# Nanobody design against an archaeal N-acetyltransferase domain

The target, an N-acetyltransferase domain-containing protein from unclassified Candidatus Bathyarchaeota: MIQKTAEARRLRPYAPEGLMVLRGPGERYGEGSRWTLADGHGFAEVELMRGSESLRPGTLYVENLEVKREDRGMGHGEALFLRVQGFARNVGALWMQIDSERDAVGFWLRVGFEETGRTFYGGKVSMIKRVPGR

The starting nanobody: QVQLQESGGGLVQAGGSLRLSCAASGRGFIVLLMAWFRQTPGKEREFVAAINGDSSAILYADSVKGRLTISRGNAKNTVSLQMNVLKPDDTAVYYCAALISPGGKANNYWGQGTQVTVSS

Predicted complex (target, then binder):
């Protein structure tokens, strides 16, 4: 009844304030590593990568990070990212990775990602960051 | 200080409809996000739908998209889940959750759940 809530609280004594886990880690039956996270201004979809889809073991892939349009330019995207980074730490990720749209590379550089030198279909830029304090 | 109360559960025939409601009561808080989850015995709680404070962002689980609709209720800090074309697979205890920001740490708050049973 309250098992998930208690474990989530135990896993996140320093959890970013204002973050709710909406979905994940999927149905647990064998999917195990994908979450949807939300704050009051936006949401992020993340996956703990396995095998050949990650540049490094223990990588949390950020598939999407979106902030409401009316909240853009107020630091909410960076605040949401910092909360997601705390979540990455809590689930044991050592690295974070994103395939950035070209026009969003500036945001990801600002929050500490570096380009890997790879680009993907559609011109997306592969970027990676070490999880701080790991 | 903050309590979540769910209502609207019950028994319904397949193909029928139900509307669930959840209200966050108390003073001195801001509701940032409200969400519905459901749980069947022996399984983990699963996400159904979420809506933020001004209804500008709504997210649904794939399994319920097109049949279930989350919306803000008429009363402050209230959310509704309109459930249409119900299937036996929708049978579960439905939980309301809220992300609330009182002046200290923000925490997730949960209701006690309301049973929805869909008969064949």
């Amino acid at each position: 009844m309250i098992q998930k809530t208690a474990e989530a609280r135990r896993l996140r004594p320093y959890a970013p304030e204002g973050l709710m886990v909406l979905r994940g880690p999927g149905e647990r039956y064998g999917e195990g590593s994908r979450w949807t996270l939300a704050d009051g201004h936006g949401f992020a979809e993340v996956e703990l990568m396995r095998g050949s889809e990650s540049l490094r073991p223990g990588t949390l892939y950020v598939e999407n990070l979106e902030v409401k349009r009316e909240d853009r330019g107020m630091g909410h995207g960076e605040a949401l990212f910092l909360r997601v980074q705390g979540f990455a730490r809590n689930v044991g990720a050592l690295w974070m990775q994103i395939d950035s749209e070209r026009d969003a590379v500036g945001f990801w550089l600002r929050v500490g990602f570096e380009e890997t030198g790879r680009t993907f279909y559609g011109g997306k830029v592969s970027m990676i960051k070490r999880v701080p304090g790991r | 200080q903050v309590q979540l109360q769910e209502s609207g559960g019950g028994l319904v025939q397949a193909g029928g409809s139900l509307r669930l409601s959840c209200a966050a009561s108390g003073r001195g808080f801001i509701v940032l996000l409200m969400a519905w989850f459901r749980q069947t015995p022996g399984k983990e709680r699963e996400f159904v739908a979420a809506i933020n404070g001004d209804s500008s962002a709504i997210l649904y689980a794939d399994s319920v998209k097109g049949r279930l609709t989350i919306s803000r209720g008429n009363a402050k800090n209230t959310v509704s889940l309109q459930m249409n074309v119900l299937k036996p697979d929708d049978t579960a205890v439905y939980y309301c959750a809220a992300l609330i920001s009182p002046g200290g740490k923000a925490n997730n708050y949960w209701g006690q759940g309301t049973q929805v049973t869909v008969s064949s």

The site covered the target's Glu17–Leu19 loop, the strand carrying Met20 and Leu22, the stretch from Thr36 to Phe43, and the surface around Lys68. Numbering is sequential along each chain and follows no antibody scheme. All structures and outcomes here were computed, and none was tested experimentally. Each candidate was compared with the baseline, the best design up to that point.

## The base of CDR3

A98Q changed a binder alanine that only grazed target Met20. Predicted affinity fell sharply. No reliable pose emerged, perhaps because glutamine needed more room than the loop base offered.

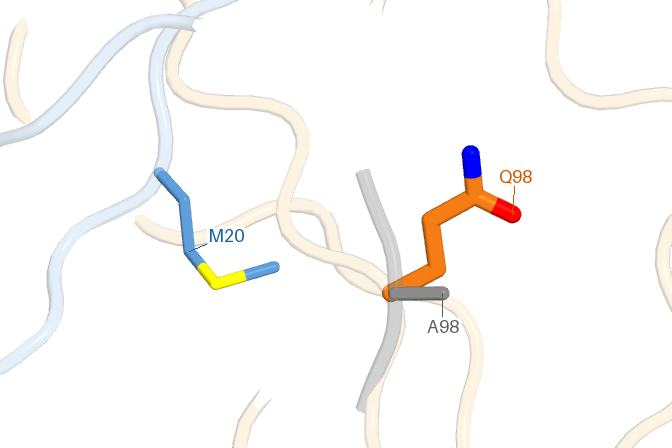
A98Q overlaid on the earlier pose near target Met20, with the old side chain gray, the new one orange and target residues blue. In every panel, a dashed line is a polar contact in that particular model; only those that persist from model to model count as bonds in the text.

A97E replaced the neighboring alanine, also at the edge of target Met20. The calculation strongly disfavored it. The complex could not be modelled confidently; a larger, charged group probably suited this nonpolar spot poorly.

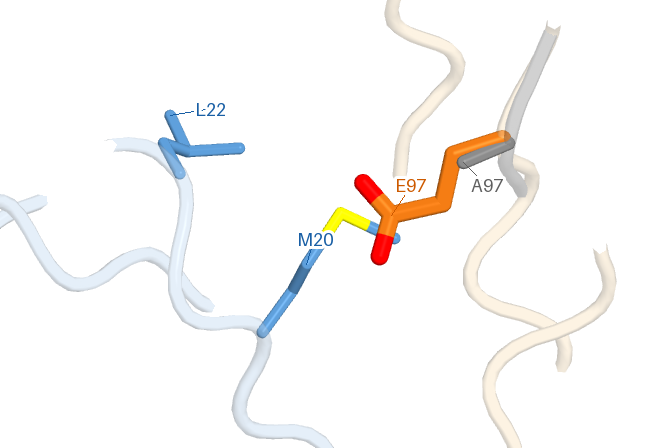
A97E overlaid on the earlier pose, with target Met20 and Leu22.

## The strand face and its flanking loops

In CDR2, L59M changed a leucine that just reached target Leu22 and Thr36. It ranked better and became the baseline. The pose shifted, the methionine packed on target Thr36 and Phe43, and binder Ser56 met target Lys68. An unbranched, flexible chain probably reached this surface more easily.

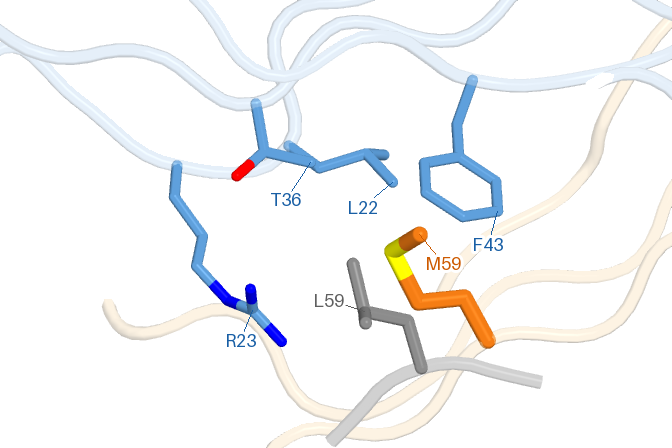
L59M with target Leu22, Arg23, Thr36 and Phe43.

L99F enlarged a CDR3 leucine that lay against target Gly18, Leu19, Met20 and Asp39. This candidate was expected to be a much weaker binder. Its placement was uncertain, and the rigid ring may not have fitted where leucine did.

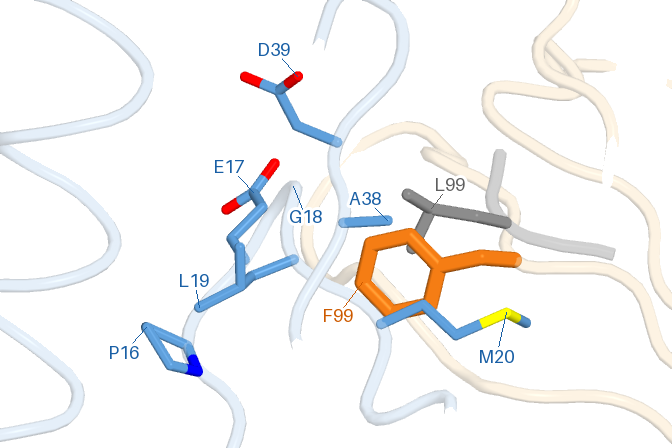
L99F with target Pro16–Met20, Ala38 and Asp39.

A35L and N108D came together: CDR1 Ala35 brushed target Met20, and CDR3 Asn108 packed against it. The pair ranked far worse. With no dependable pose, either added bulk or the new negative charge could have been responsible.

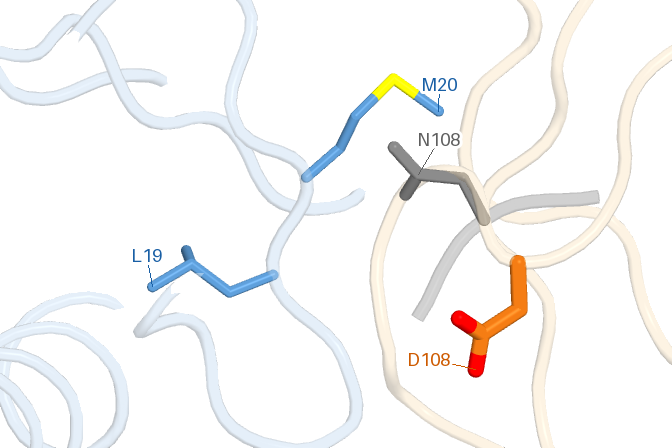
N108D overlaid on the earlier pose, with target Leu19 and Met20.

N52L replaced a CDR2 asparagine that packed on target Gly40 and hydrogen-bonded to its backbone. Predicted affinity rose, and the change was kept. Leucine rested on target Gly42 and binder Leu33 gained target Ala38, although the Ser56–Lys68 and Met59–Thr36 contacts were lost. Glycines leave the backbone exposed, and covering it with a nonpolar group apparently outweighed the hydrogen bond.

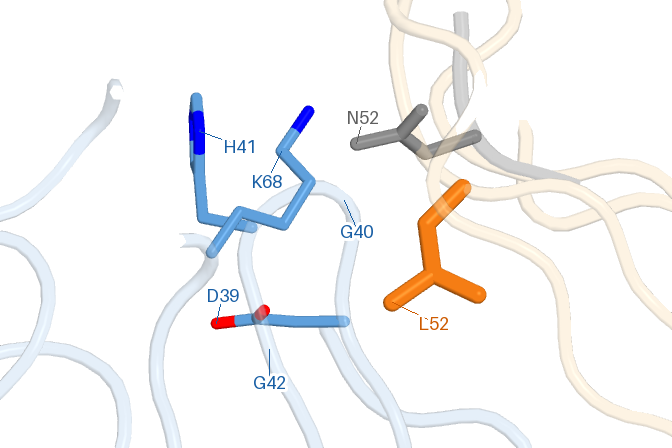
N52L with target Asp39–Gly42 and Lys68.

## CDR3 and the residues around the turn at target Gly40

A97V added bulk to the binder alanine, which by now packed on target Met20. The candidate ranked worse. Valine kept that contact, binder Leu99 also reached Met20, and binder Asn107 bonded to the backbone of target Pro16. However, binder Phe37 left Met20, Lys105 lost its packing on target Glu17, and Ala106 lost its backbone hydrogen bond to target Gly18. Even modest enlargement seemed to displace CDR3.

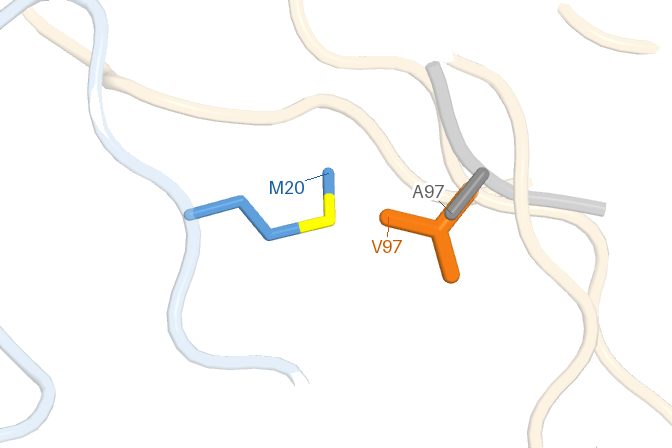
A97V with target Met20.

L99F was then made on the updated baseline, where the leucine touched target Gly18, Leu19 and Asp39. Predicted affinity again dropped steeply. The model found no trustworthy pose, suggesting that the change in CDR2 had made no room for a ring.

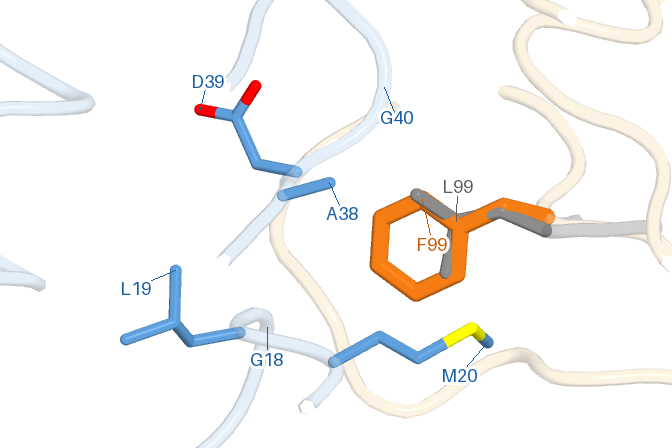
L99F with target Gly18–Met20 and Ala38–Gly40.

L32H and M59W altered a CDR1 leucine at the fringe of target Gly40 and the methionine lying on target Leu22 and Phe43. Together they were heavily disfavored by the calculation. No confident complex resulted. Tryptophan may have been too bulky, but its effect could not be separated from histidine's.

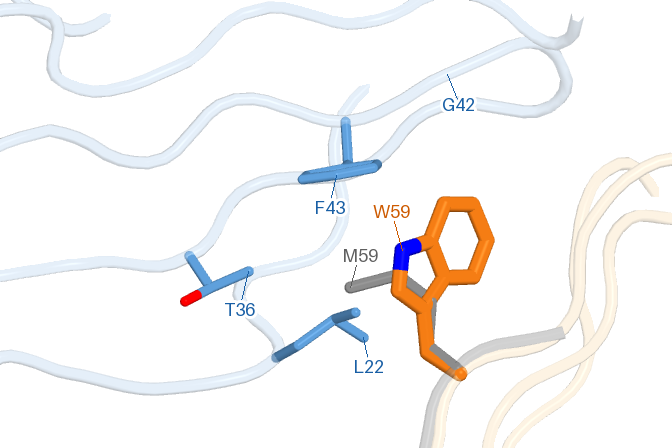
M59W overlaid on the earlier pose, with target Leu22, Thr36, Gly42 and Phe43.

S55R replaced a CDR2 serine that packed on target Lys68 and hydrogen-bonded to both it and Glu70. A weaker binder was predicted. Arginine scarcely reached Glu70, and the Ala106–Gly18 backbone bond disappeared too. The short hydroxyl probably served this mixed-charge pair better than a long cation beside a lysine.

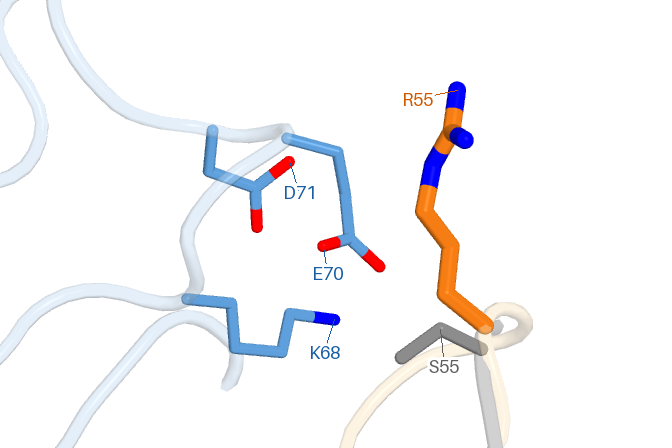
S55R with target Lys68, Glu70 and Asp71, the old binder overlaid on the new pose.

A97S was combined with L99F, changing the binder alanine on target Met20 and the leucine on target Gly18, Leu19 and Asp39. The combination ranked much worse and gave no reliable pose. L99F alone had done the same, so this said little about serine.

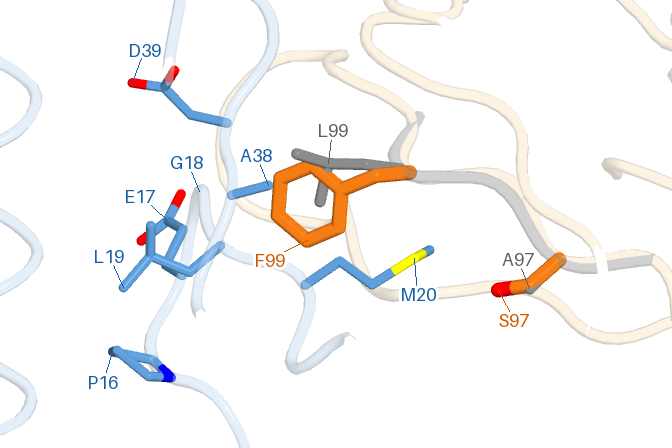
L99F and A97S overlaid on the earlier pose, with target Pro16–Met20, Ala38 and Asp39.

## CDR1, CDR2 and the surface from target Asp39 to Lys68

A57M lengthened a CDR2 alanine that sat against target Lys68. The calculation favored it, and it joined the baseline. Methionine kept that contact and added target Phe43, probably filling space between the aromatic ring and the lysine's aliphatic stem.

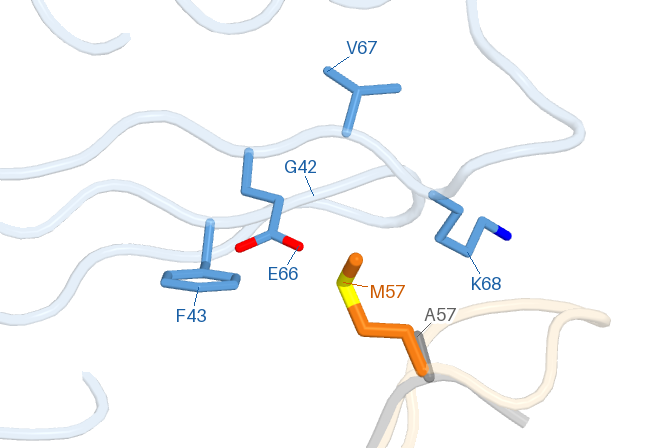
A57M with target Gly42, Phe43 and Glu66–Lys68, the old binder overlaid on the new pose.

L32E and G53K changed two binder residues that lightly touched target Gly40, with Gly53 also near target Lys68. Predicted affinity rose, and both were carried forward. Glu32 stayed peripheral, while Lys53 packed on Gly40 and formed a backbone-to-backbone hydrogen bond with it. In the shifted pose, binder Leu52 gained target His41, Met57 gained target Gly42, and Ser56 replaced Ser55 in packing on Lys68. A closer fit around the turn may explain the gain, though neither change was tested alone.

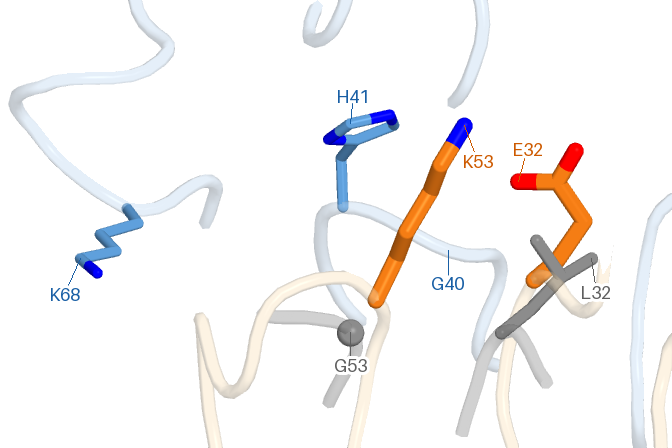
G53K and L32E with target Gly40, His41 and Lys68.

L33M and L99S replaced two binder leucines, the first on target Met20, Ala38 and Asp39, the second on target Gly18, Leu19 and Asp39. The result was expected to bind far more weakly. Its pose was unresolved. Serine would remove much nonpolar surface, but methionine could also have disturbed the fit.

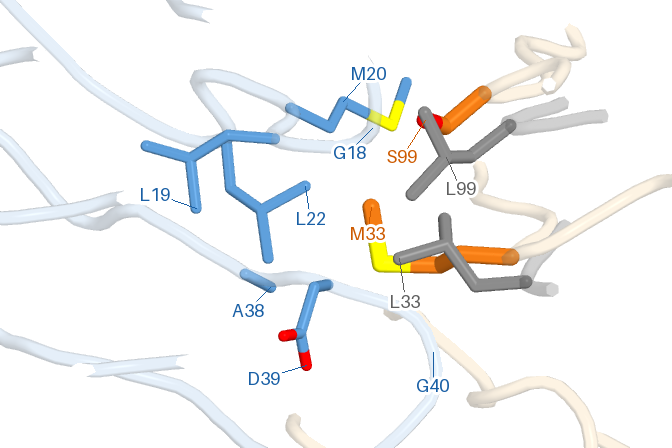
L33M and L99S with target Gly18–Met20, Leu22 and Ala38–Gly40.

## The rim at target Glu17, Gly18 and Phe43

K105T changed a CDR3 lysine that packed on target Glu17 and formed a salt bridge with it. Predicted affinity held about level, so the baseline stood. Threonine kept the packing without the charge pair, while binder Met57 lost target Gly42 and Val67. The salt bridge apparently contributed little, as is common for exposed ones.

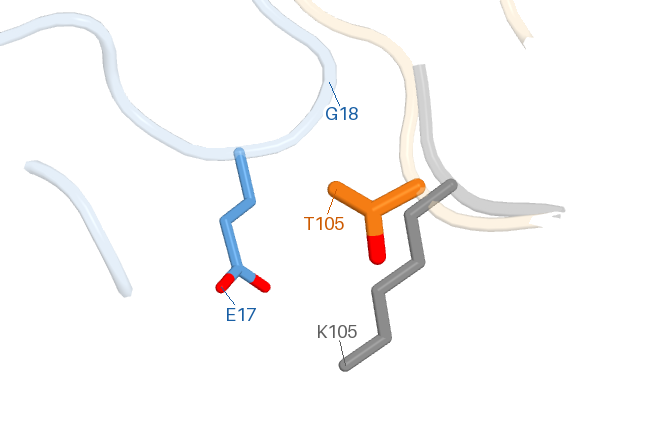
K105T with target Glu17 and Gly18.

A106G trimmed the CDR3 residue whose backbone hydrogen-bonded to that of target Gly18. It ranked about the same and was not adopted. The bond survived, consistent with an interaction that needed no side chain.

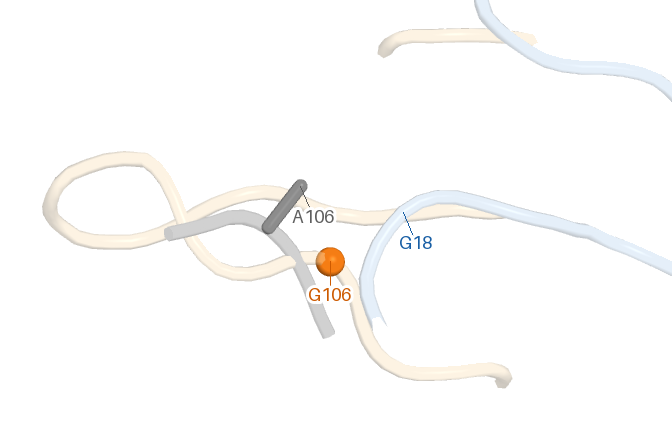
A106G with target Gly18.

M59K put a charge in place of the binder methionine on target Leu22 and Phe43. The calculation showed no clear preference, and methionine stayed. Lysine packed on target Thr36 and Phe43 and formed a salt bridge with target Glu45; binder Leu52 gained Phe43 while Met57 lost Gly42. Its unbranched stem probably mimicked methionine, with the salt bridge perhaps offsetting the lost Leu22 contact.

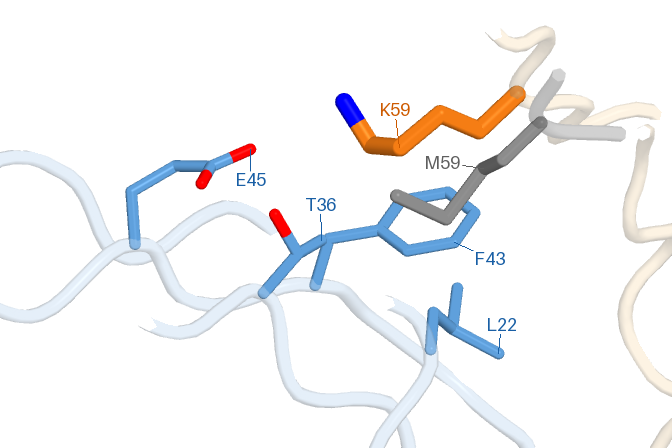
M59K with target Leu22, Thr36, Phe43 and Glu45.

## What this target wants from a binder

The best design carried L32E, N52L, G53K, A57M and L59M. It ranked far better than the start and had a confidently predicted interface.

Its sequence: QVQLQESGGGLVQAGGSLRLSCAASGRGFIVELMAWFRQTPGKEREFVAAILKDSSMIMYADSVKGRLTISRGNAKNTVSLQMNVLKPDDTAVYYCAALISPGGKANNYWGQGTQVTVSS

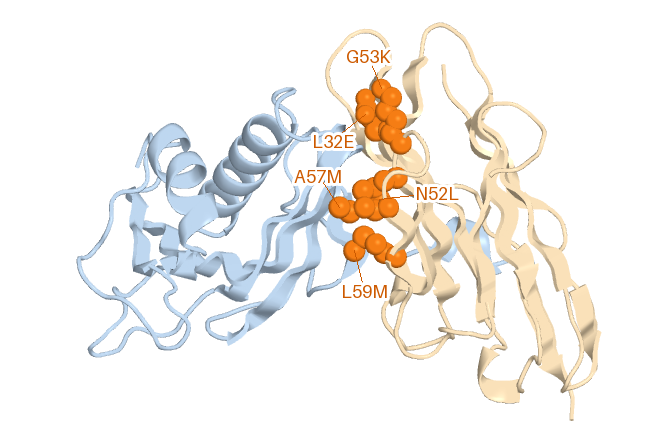
The final complex, with the target pale blue, the binder pale orange and side chains that differ from the start as orange spheres.

The predictions favored nonpolar cover for target Met20 and Leu22, supplied by binder Leu33, Phe37, Phe47 and Ala50, with Leu99 against the adjoining loop and target Asp39. The gains came mainly around CDR2: leucine at 52 over the target's Gly40–Gly42 turn, methionine at 57 between target Phe43 and Lys68, and a long unbranched chain, methionine or lysine, at 59. Lys53 was favored together with Glu32.

At the rim, the calculation tolerated threonine at binder position 105 and glycine at 106, and preferred serine to arginine at 55. It disfavored enlarging binder Ala97 or Ala98 and putting phenylalanine at 99, so the predictions favor keeping small residues and a leucine in that part of CDR3.